The target is a nuclear transport factor 2 family protein from Actinospicaceae, possibly a single domain of the full protein. The site lies mostly across its β-strands, where exposed hydrophobic side chains are bordered by charged residues, loops and a stretch of helix.

Target sequence: MEGTQTEATQTEAAEDAALERYLGVWAIADDAKRHDAVAALWSADGVEFVEGARFEGRARIADRVKEAHDAFVATGRYIVGWDNDLSVHGDVLRFTIHLAEPVAGDRPGEVAWAARVFLLLDEHGLVQQSYQLTVKPLPVS

The starting design is a 66-residue minibinder: RRRAWFEDYDLEYPVSPRSLEQYIPFLRDIIARKLKSGSPRSKESLEALQEFLEQLEEALEQLRRR

Modelled complex:
């Protein structure tokens, strides 16, 4: 189901941009490019929430993004994806993000971790608040 | 109507009481500001945010009962 509205053409571009940037930010290895991507995605006072942890402001959010990238993406163990389930309600975006194993031949990559995502956008289309609620935890190591 | 996000949270560790206790007051504050705003975008998102808050509050109550 699409959350499109008639007046939403310019809003759709901002929403699509926020979604694309959120999905891609975890794959950035270069520190300067990561900081630029975080600044292009979160507002200056933006907050990211993950399982009770709170990362306030772009610097703290960039540190969280780097930690996740280095732990799960940089090694090639997982690929960031999403479930094609975007819902848009005004300035709120809701979708499911996941980490999947790489595709091997004809076998699709298995989802190893997934979270429901909530993004609250500000009047400029930047994320004021984001939240990850894990719905498929990584296996205990 | 849409399913609640937490209808699938019967996984062993989908949500912690700590994360809910930290987030719920923040979400309430955002909702309060949107109620005062009256802008068209604020009105459109308000129903979704209120539904989300109710779901988080219910999840916290369920986790505390164990």
């Amino acid at each position: 189901m699409e959350g499109t509205q008639t007046e939403a053409t310019q809003t759709e571009a901002a929403e699509d941009a926020a979604l694309e940037r959120y999905l891609g930010v975890w794959a950035i290895a270069d520190d300067a490019k990561r900081h630029d991507a975080v600044a292009a995605l979160w507002s200056a006072d933006g907050v990211e929430f993950v399982e009770g942890a709170r990362f306030e402001g772009r610097a703290r959010i960039a540190d969280r993004v780097k930690e996740a990238h280095d732990a799960f993406v940089a090694t090639g163990r997982y690929i960031v994806g999403w479930d094609n389930d975007l819902s848009v309600h005004g300035d709120v975006l809701r979708f499911t993000i996941h980490l999947a194993e790489p595709v091997a031949g004809d076998r699709p990559g298995e989802v190893a971790w997934a979270a429901r995502v909530f993004l609250l956008l500000d009047e400029h289309g930047l994320v004021q608040q984001s939240y990850q609620l894990t719905v498929k935890p990584l296996p205990v190591s | 109507r849409r399913r609640a996000w937490f209808e699938d949270y019967d996984l062993e560790y989908p949500v912690s009481p700590r994360s809910l206790e930290q987030y719920i007051p923040f979400l309430r504050d955002i909702i309060a500001r949107k109620l005062k705003s009256g802008s068209p975008r604020s009105k459109e998102s308000l129903e979704a945010l209120q539904e989300f808050l109710e779901q988080l509050e219910e999840a916290l109550e369920q986790l505390r009962r164990r």

All structures and outcomes here are computed, and none has been checked by experiment.

The binder has a long opening loop followed by two helices. From the loop, W5 lies against the target's R94, R116 and F118. On the first helix, Y23 and F26 share the target's F49, and I30 meets its L120. On the second, A48, L49 and F52 cover the target's H89, V92 and F118. Each design mutates the parent sequence, meaning the best one so far.

Swap in S19M and the binder is predicted to bind about as well as the parent sequence. S19, on the first helix, only grazes the target's E51 and G52. Methionine is longer and greasier, but the variant cannot be placed reliably, so its contacts are unknown. The serine stays.

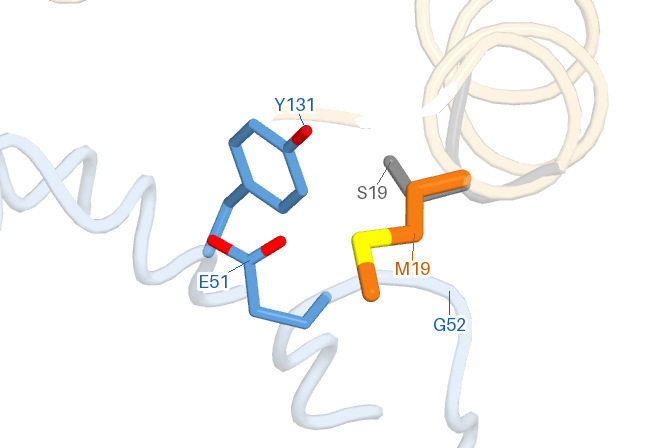
S19M laid onto the earlier design's pose near target E51, G52 and Y131, with the old side chain gray, the new one orange and target residues blue. In every panel, a dashed line is a polar contact in that particular model; the text counts only contacts that most of the models share.

Predicted affinity after R41S/S45V is reduced. In the parent sequence, R41 in the loop between the helices hydrogen-bonds to the target's G90 backbone, and S45 on the second helix bonds to the target's D91. Serine has little of arginine's reach and valine has no hydroxyl, so both bonds may be lost. The variant's pose is too uncertain to confirm that or to single out either mutation.

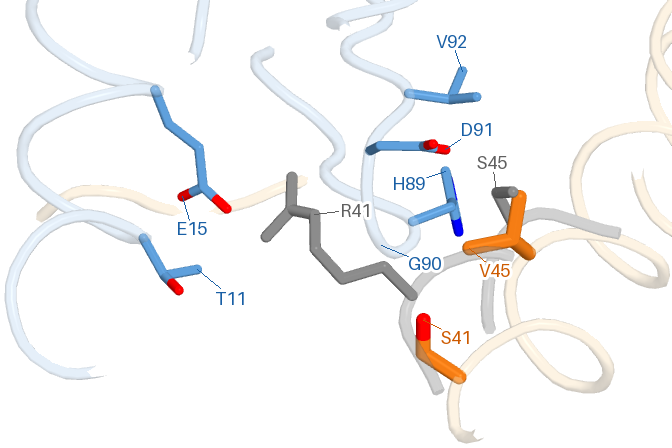
R41S/S45V with target residues including H89, G90 and D91.

We try I30Y, and modelled binding rises sharply. Isoleucine on the first helix touches only the target's L120. Tyrosine keeps that contact, extends to L121 and Q128, and hydrogen-bonds to the L121 backbone. A ring with a polar tip plausibly suits this spot, where a hydrophobic patch meets exposed backbone. The pose also shifts, bringing the binder's Y13 onto target T134 and the F26 backbone into a bond with target Q129, so the benefit may be spread out. This becomes the parent sequence.

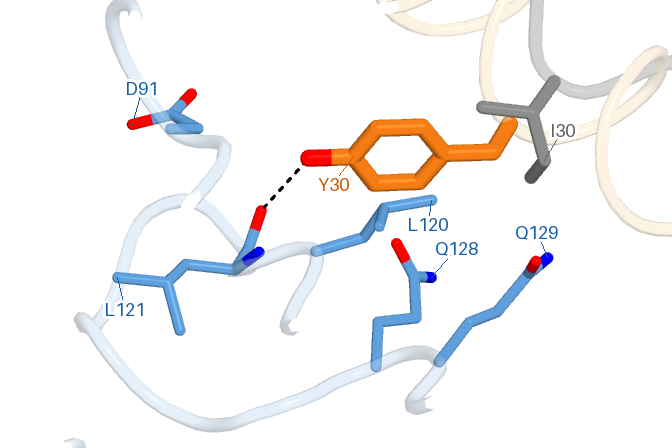
I30Y with target residues including L120, L121 and Q128.

In our computational screen, F26Y is predicted to leave binding about the same. Either ring, projecting from the first helix, lies against the target's V47, F49, R54 and E56. The added hydroxyl bonds to R54 and E56, but exposed charged groups already have water as a partner, which may explain why little is gained. F26 is kept.

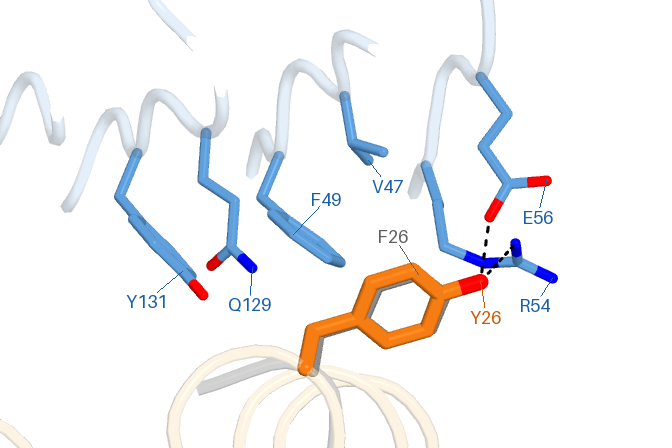
F26Y with target residues including V47, F49, R54 and E56.

With Y13W/R33T swapped in, the binder ends up weaker in the prediction. Y13 in the opening loop rests on the target's T134 and P137, while R33 on the first helix hydrogen-bonds to target Q128. Neither replacement holds a lasting contact, and the binder's F26 loses part of its footing too. Threonine is probably too short to stand in for arginine, though the paired mutations leave the cause open.

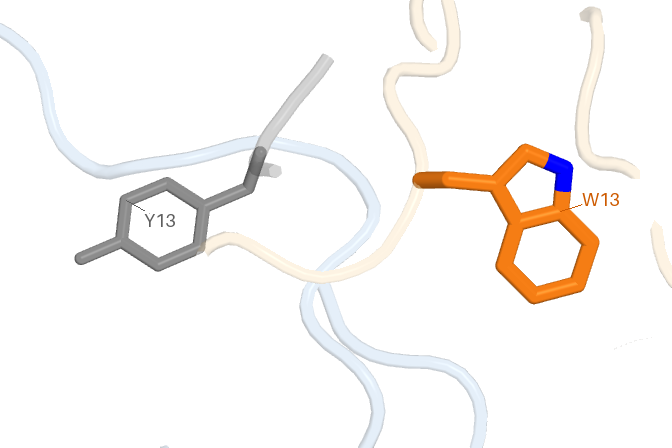
Y13W, with the old binder laid onto the new pose and no target residue close enough to draw.

Computed affinity after F6H is lower. F6 in the opening loop sits against the target's F118, whereas the smaller, more polar histidine finds no stable partner. The pose shifts, and a new salt bridge from the binder's R2 to target E15 comes without a net benefit. The likely cost is the lost contact between hydrophobic rings.

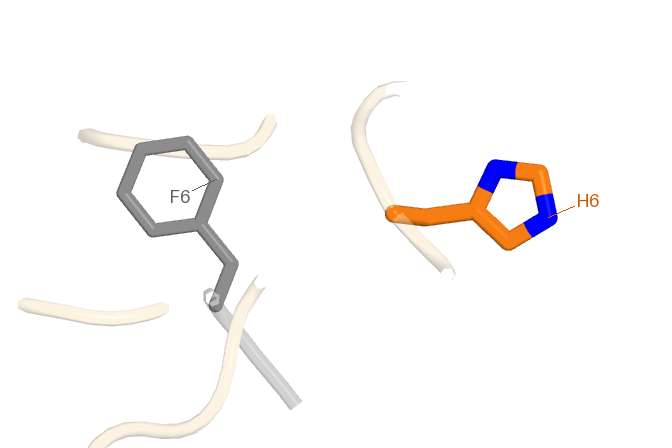
F6H, with the old binder laid onto the new pose and no target residue near enough to show.

We try A48H, and binding drops, according to the model. Alanine on the second helix fits against the target's H89, and histidine keeps that contact while adding a hydrogen bond. Elsewhere, though, the binder's Y30 loses its packing against target L121, and S45 loses a bond to the target's D91 backbone. The larger side chain may be nudging its neighbors out of place.

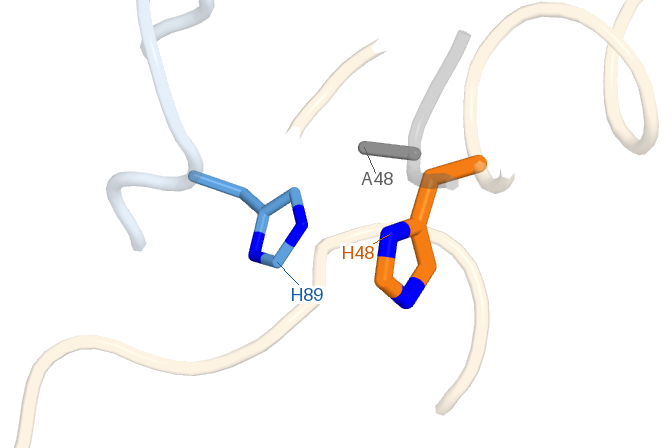
A48H beside target H89.

In the screen, Y13I/Y23L is predicted to weaken binding greatly. Isoleucine in the loop only brushes the target's T134 and misses P137. On the first helix, leucine keeps Y23's contacts with target F49 and Y131 but gives up L133 and a hydrogen bond to the G52 backbone. The binder's R41 also loses a salt bridge to target D91. With losses in several places, neither mutation can take the blame alone.

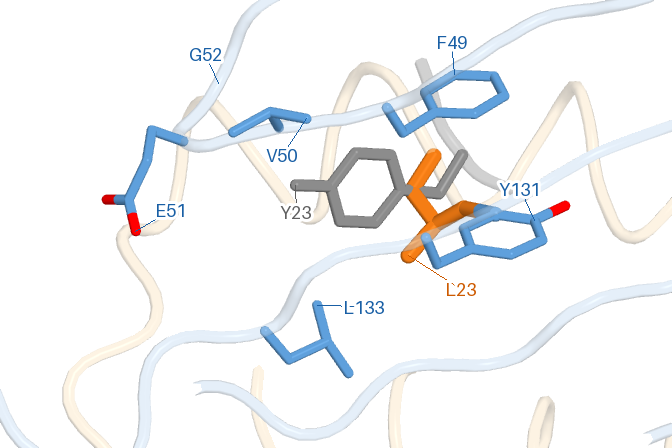
Y23L with target residues including F49, G52, Y131 and L133.

Swap in Y13S and expected binding is much like that of the parent sequence, which is retained. Serine loses the target's P137 and scarcely reaches T134, but the binder's neighboring P14 now meets T134, perhaps compensating. The ring at 13 thus seems dispensable. That casts suspicion on R33T and Y23L in the earlier pairs, although tryptophan and isoleucine could bring problems that serine does not.

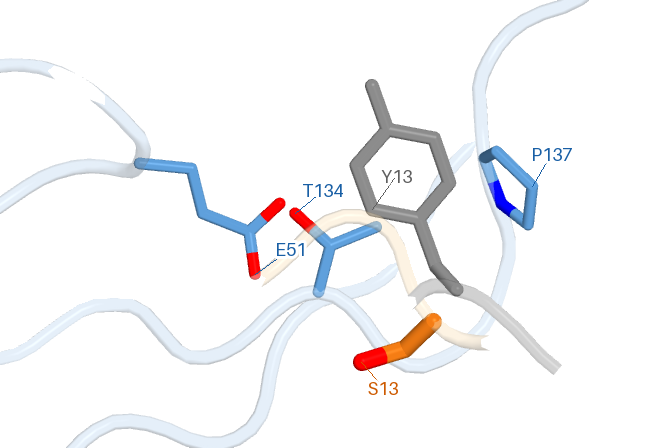
Y13S with target E51, T134 and P137.

Predicted affinity after E44Q falls. E44 on the second helix touches the target's H89 and G90, while glutamine, similar in size but uncharged, keeps only G90. The binder's F26 and Y30 also shed contacts. The negative charge may help position this helix beside the histidine, although no salt bridge is seen.

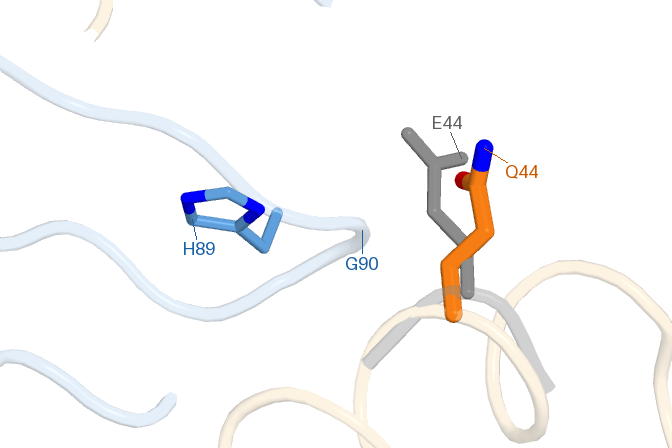
E44Q with target H89 and G90.

We try Y23Q/L27M, and modelled binding drops steeply. On the first helix, Y23 covers the target's F49, Y131 and L133, while L27 lightly touches target L120, Q129 and Y131. Polar glutamine seems a poor match for that hydrophobic surface, but the variant has no trustworthy pose, and methionine may contribute as well.

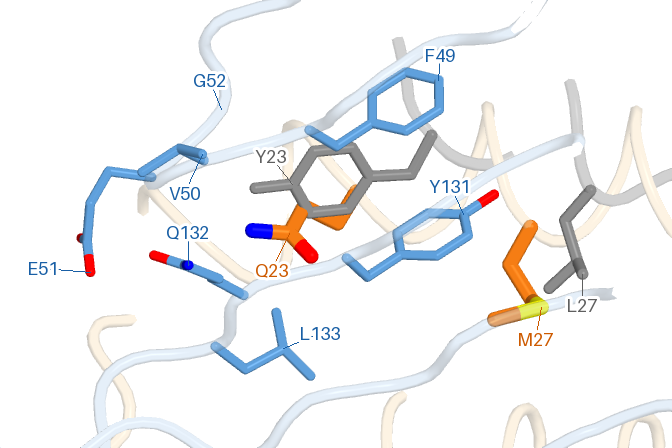
Y23Q/L27M with target residues including F49, Y131 and L133.

Our screen predicts that P14Y/Q22D strengthens binding. P14 in the loop has no consistent contact, whereas tyrosine spreads over the target's T134, V135 and P137, as the binder's Y13 lets go of T134 and P137. On the first helix, Q22 merely skims target R54, while aspartate forms a salt bridge with it. Either gain could matter, and both mutations enter the parent sequence.

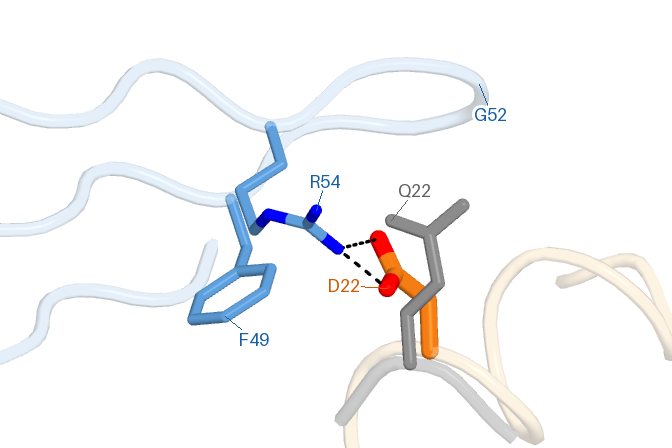
Q22D with target F49, G52 and R54.

Swap in Y14R and the model yields a weaker binder. Arginine holds none of tyrosine's contacts with the target's T134, V135 and P137. The pose shifts, and the binder's Y23 comes away from target L133. A broad ring probably suits this largely nonpolar strand end better than a flexible, charged chain does, so Y14 stays.

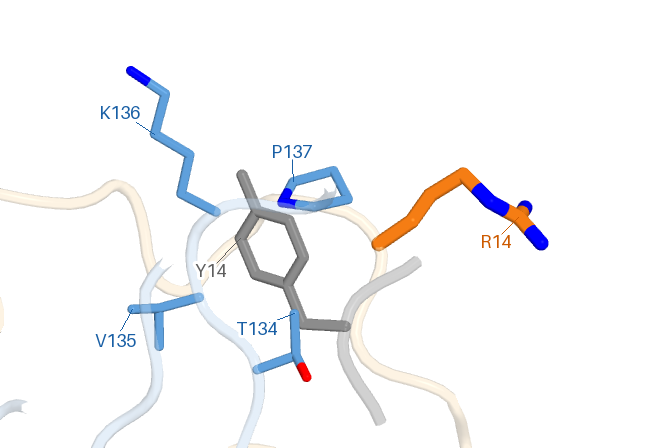
Y14R with target T134, V135, K136 and P137.

Computed affinity after R3G is essentially unchanged. Near the start of the binder's loop, neither arginine nor glycine keeps a regular contact with the target, so there appears to be little to lose in this pose. The parent sequence keeps R3.

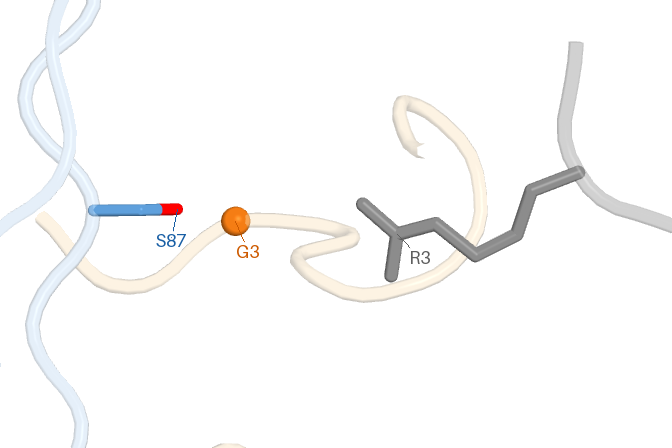
R3G near target S87, with the old binder laid onto the new pose.

We try V15L/Y30P, and binding holds steady in the model. In the loop, leucine settles against the target's L133, which valine only just reaches. Proline at 30 keeps target L120 but loses L121 and Q128, including the backbone hydrogen bond. Meanwhile the binder's W5 and F6 gain contact with target R116. Gains in the loop may offset losses on the helix, so Y30's bond is evidently not indispensable. Neither mutation is carried forward.

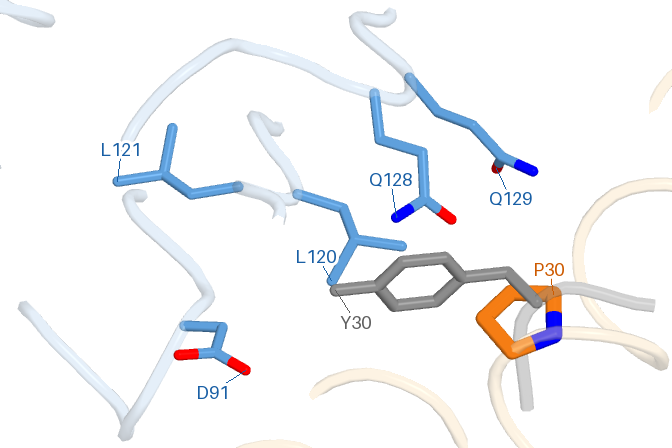
Y30P with target residues including L120, L121 and Q128.

In our computational screen, Y23P is predicted to strengthen binding. Proline keeps the target's F49 and Y131, but gives up L133 and tyrosine's backbone hydrogen bond, which in this parent sequence goes to target V50. The pose shifts, with the binder's Y13 moving onto target L133 and V135, and W5 reaching target S87. Leucine kept the same partners in a design that fared badly, so local contacts do not explain the result. Proline's compact, rigid ring near the start of the helix may favor the new seating, though the parent sequence has also changed since then. This mutation is kept.

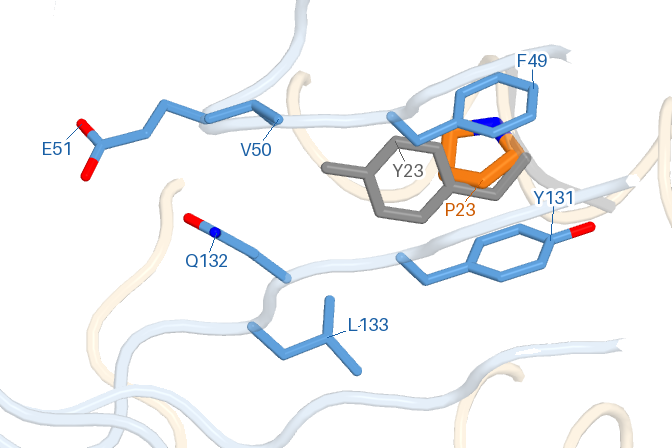
Y23P with target residues including F49, Y131 and L133.

That last design is the best overall. It carries P14Y/Q22D/Y23P/I30Y, has a confidently modelled interface, and is predicted to bind far better than the start.

Final sequence: RRRAWFEDYDLEYYVSPRSLEDPIPFLRDYIARKLKSGSPRSKESLEALQEFLEQLEEALEQLRRR

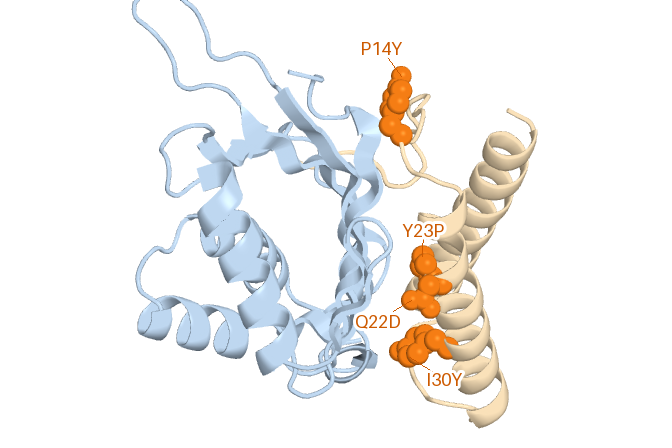
The whole final complex, with the target pale blue, the binder pale orange and side chains that differ from the start as orange spheres.

The predictions favor a binder that covers the target's hydrophobic strand surface. In the final design, P23 and F26 share target F49, Y30 and L49 meet target L120, and F52 spans target F118, Y131 and L133. Proline is favored at 23, and either phenylalanine or tyrosine serves at 26. Tyrosine beats isoleucine at 30, although its backbone bond is absent from the final pose. In the loop, the preference is for a hydrophobic ring at 6, now against target H89, and tyrosine at 14, against target V135 and P137. The binder's W5, never varied, lies across the strands around target V92 and R94.

Around that core, the predictions favor complementary polar groups: D22 facing target R54, and R41 and S45 facing target D91, though these were only tested in pairs. Beside target H89, they prefer a small alanine at 48 and glutamate at 44. They disfavor histidine at 6 or 48, arginine at 14, glutamine at 44, and the pairs that put leucine or glutamine at 23 or threonine at 33. An extra hydrogen bond alone is no assurance of better predicted binding, as positions 26 and 48 show.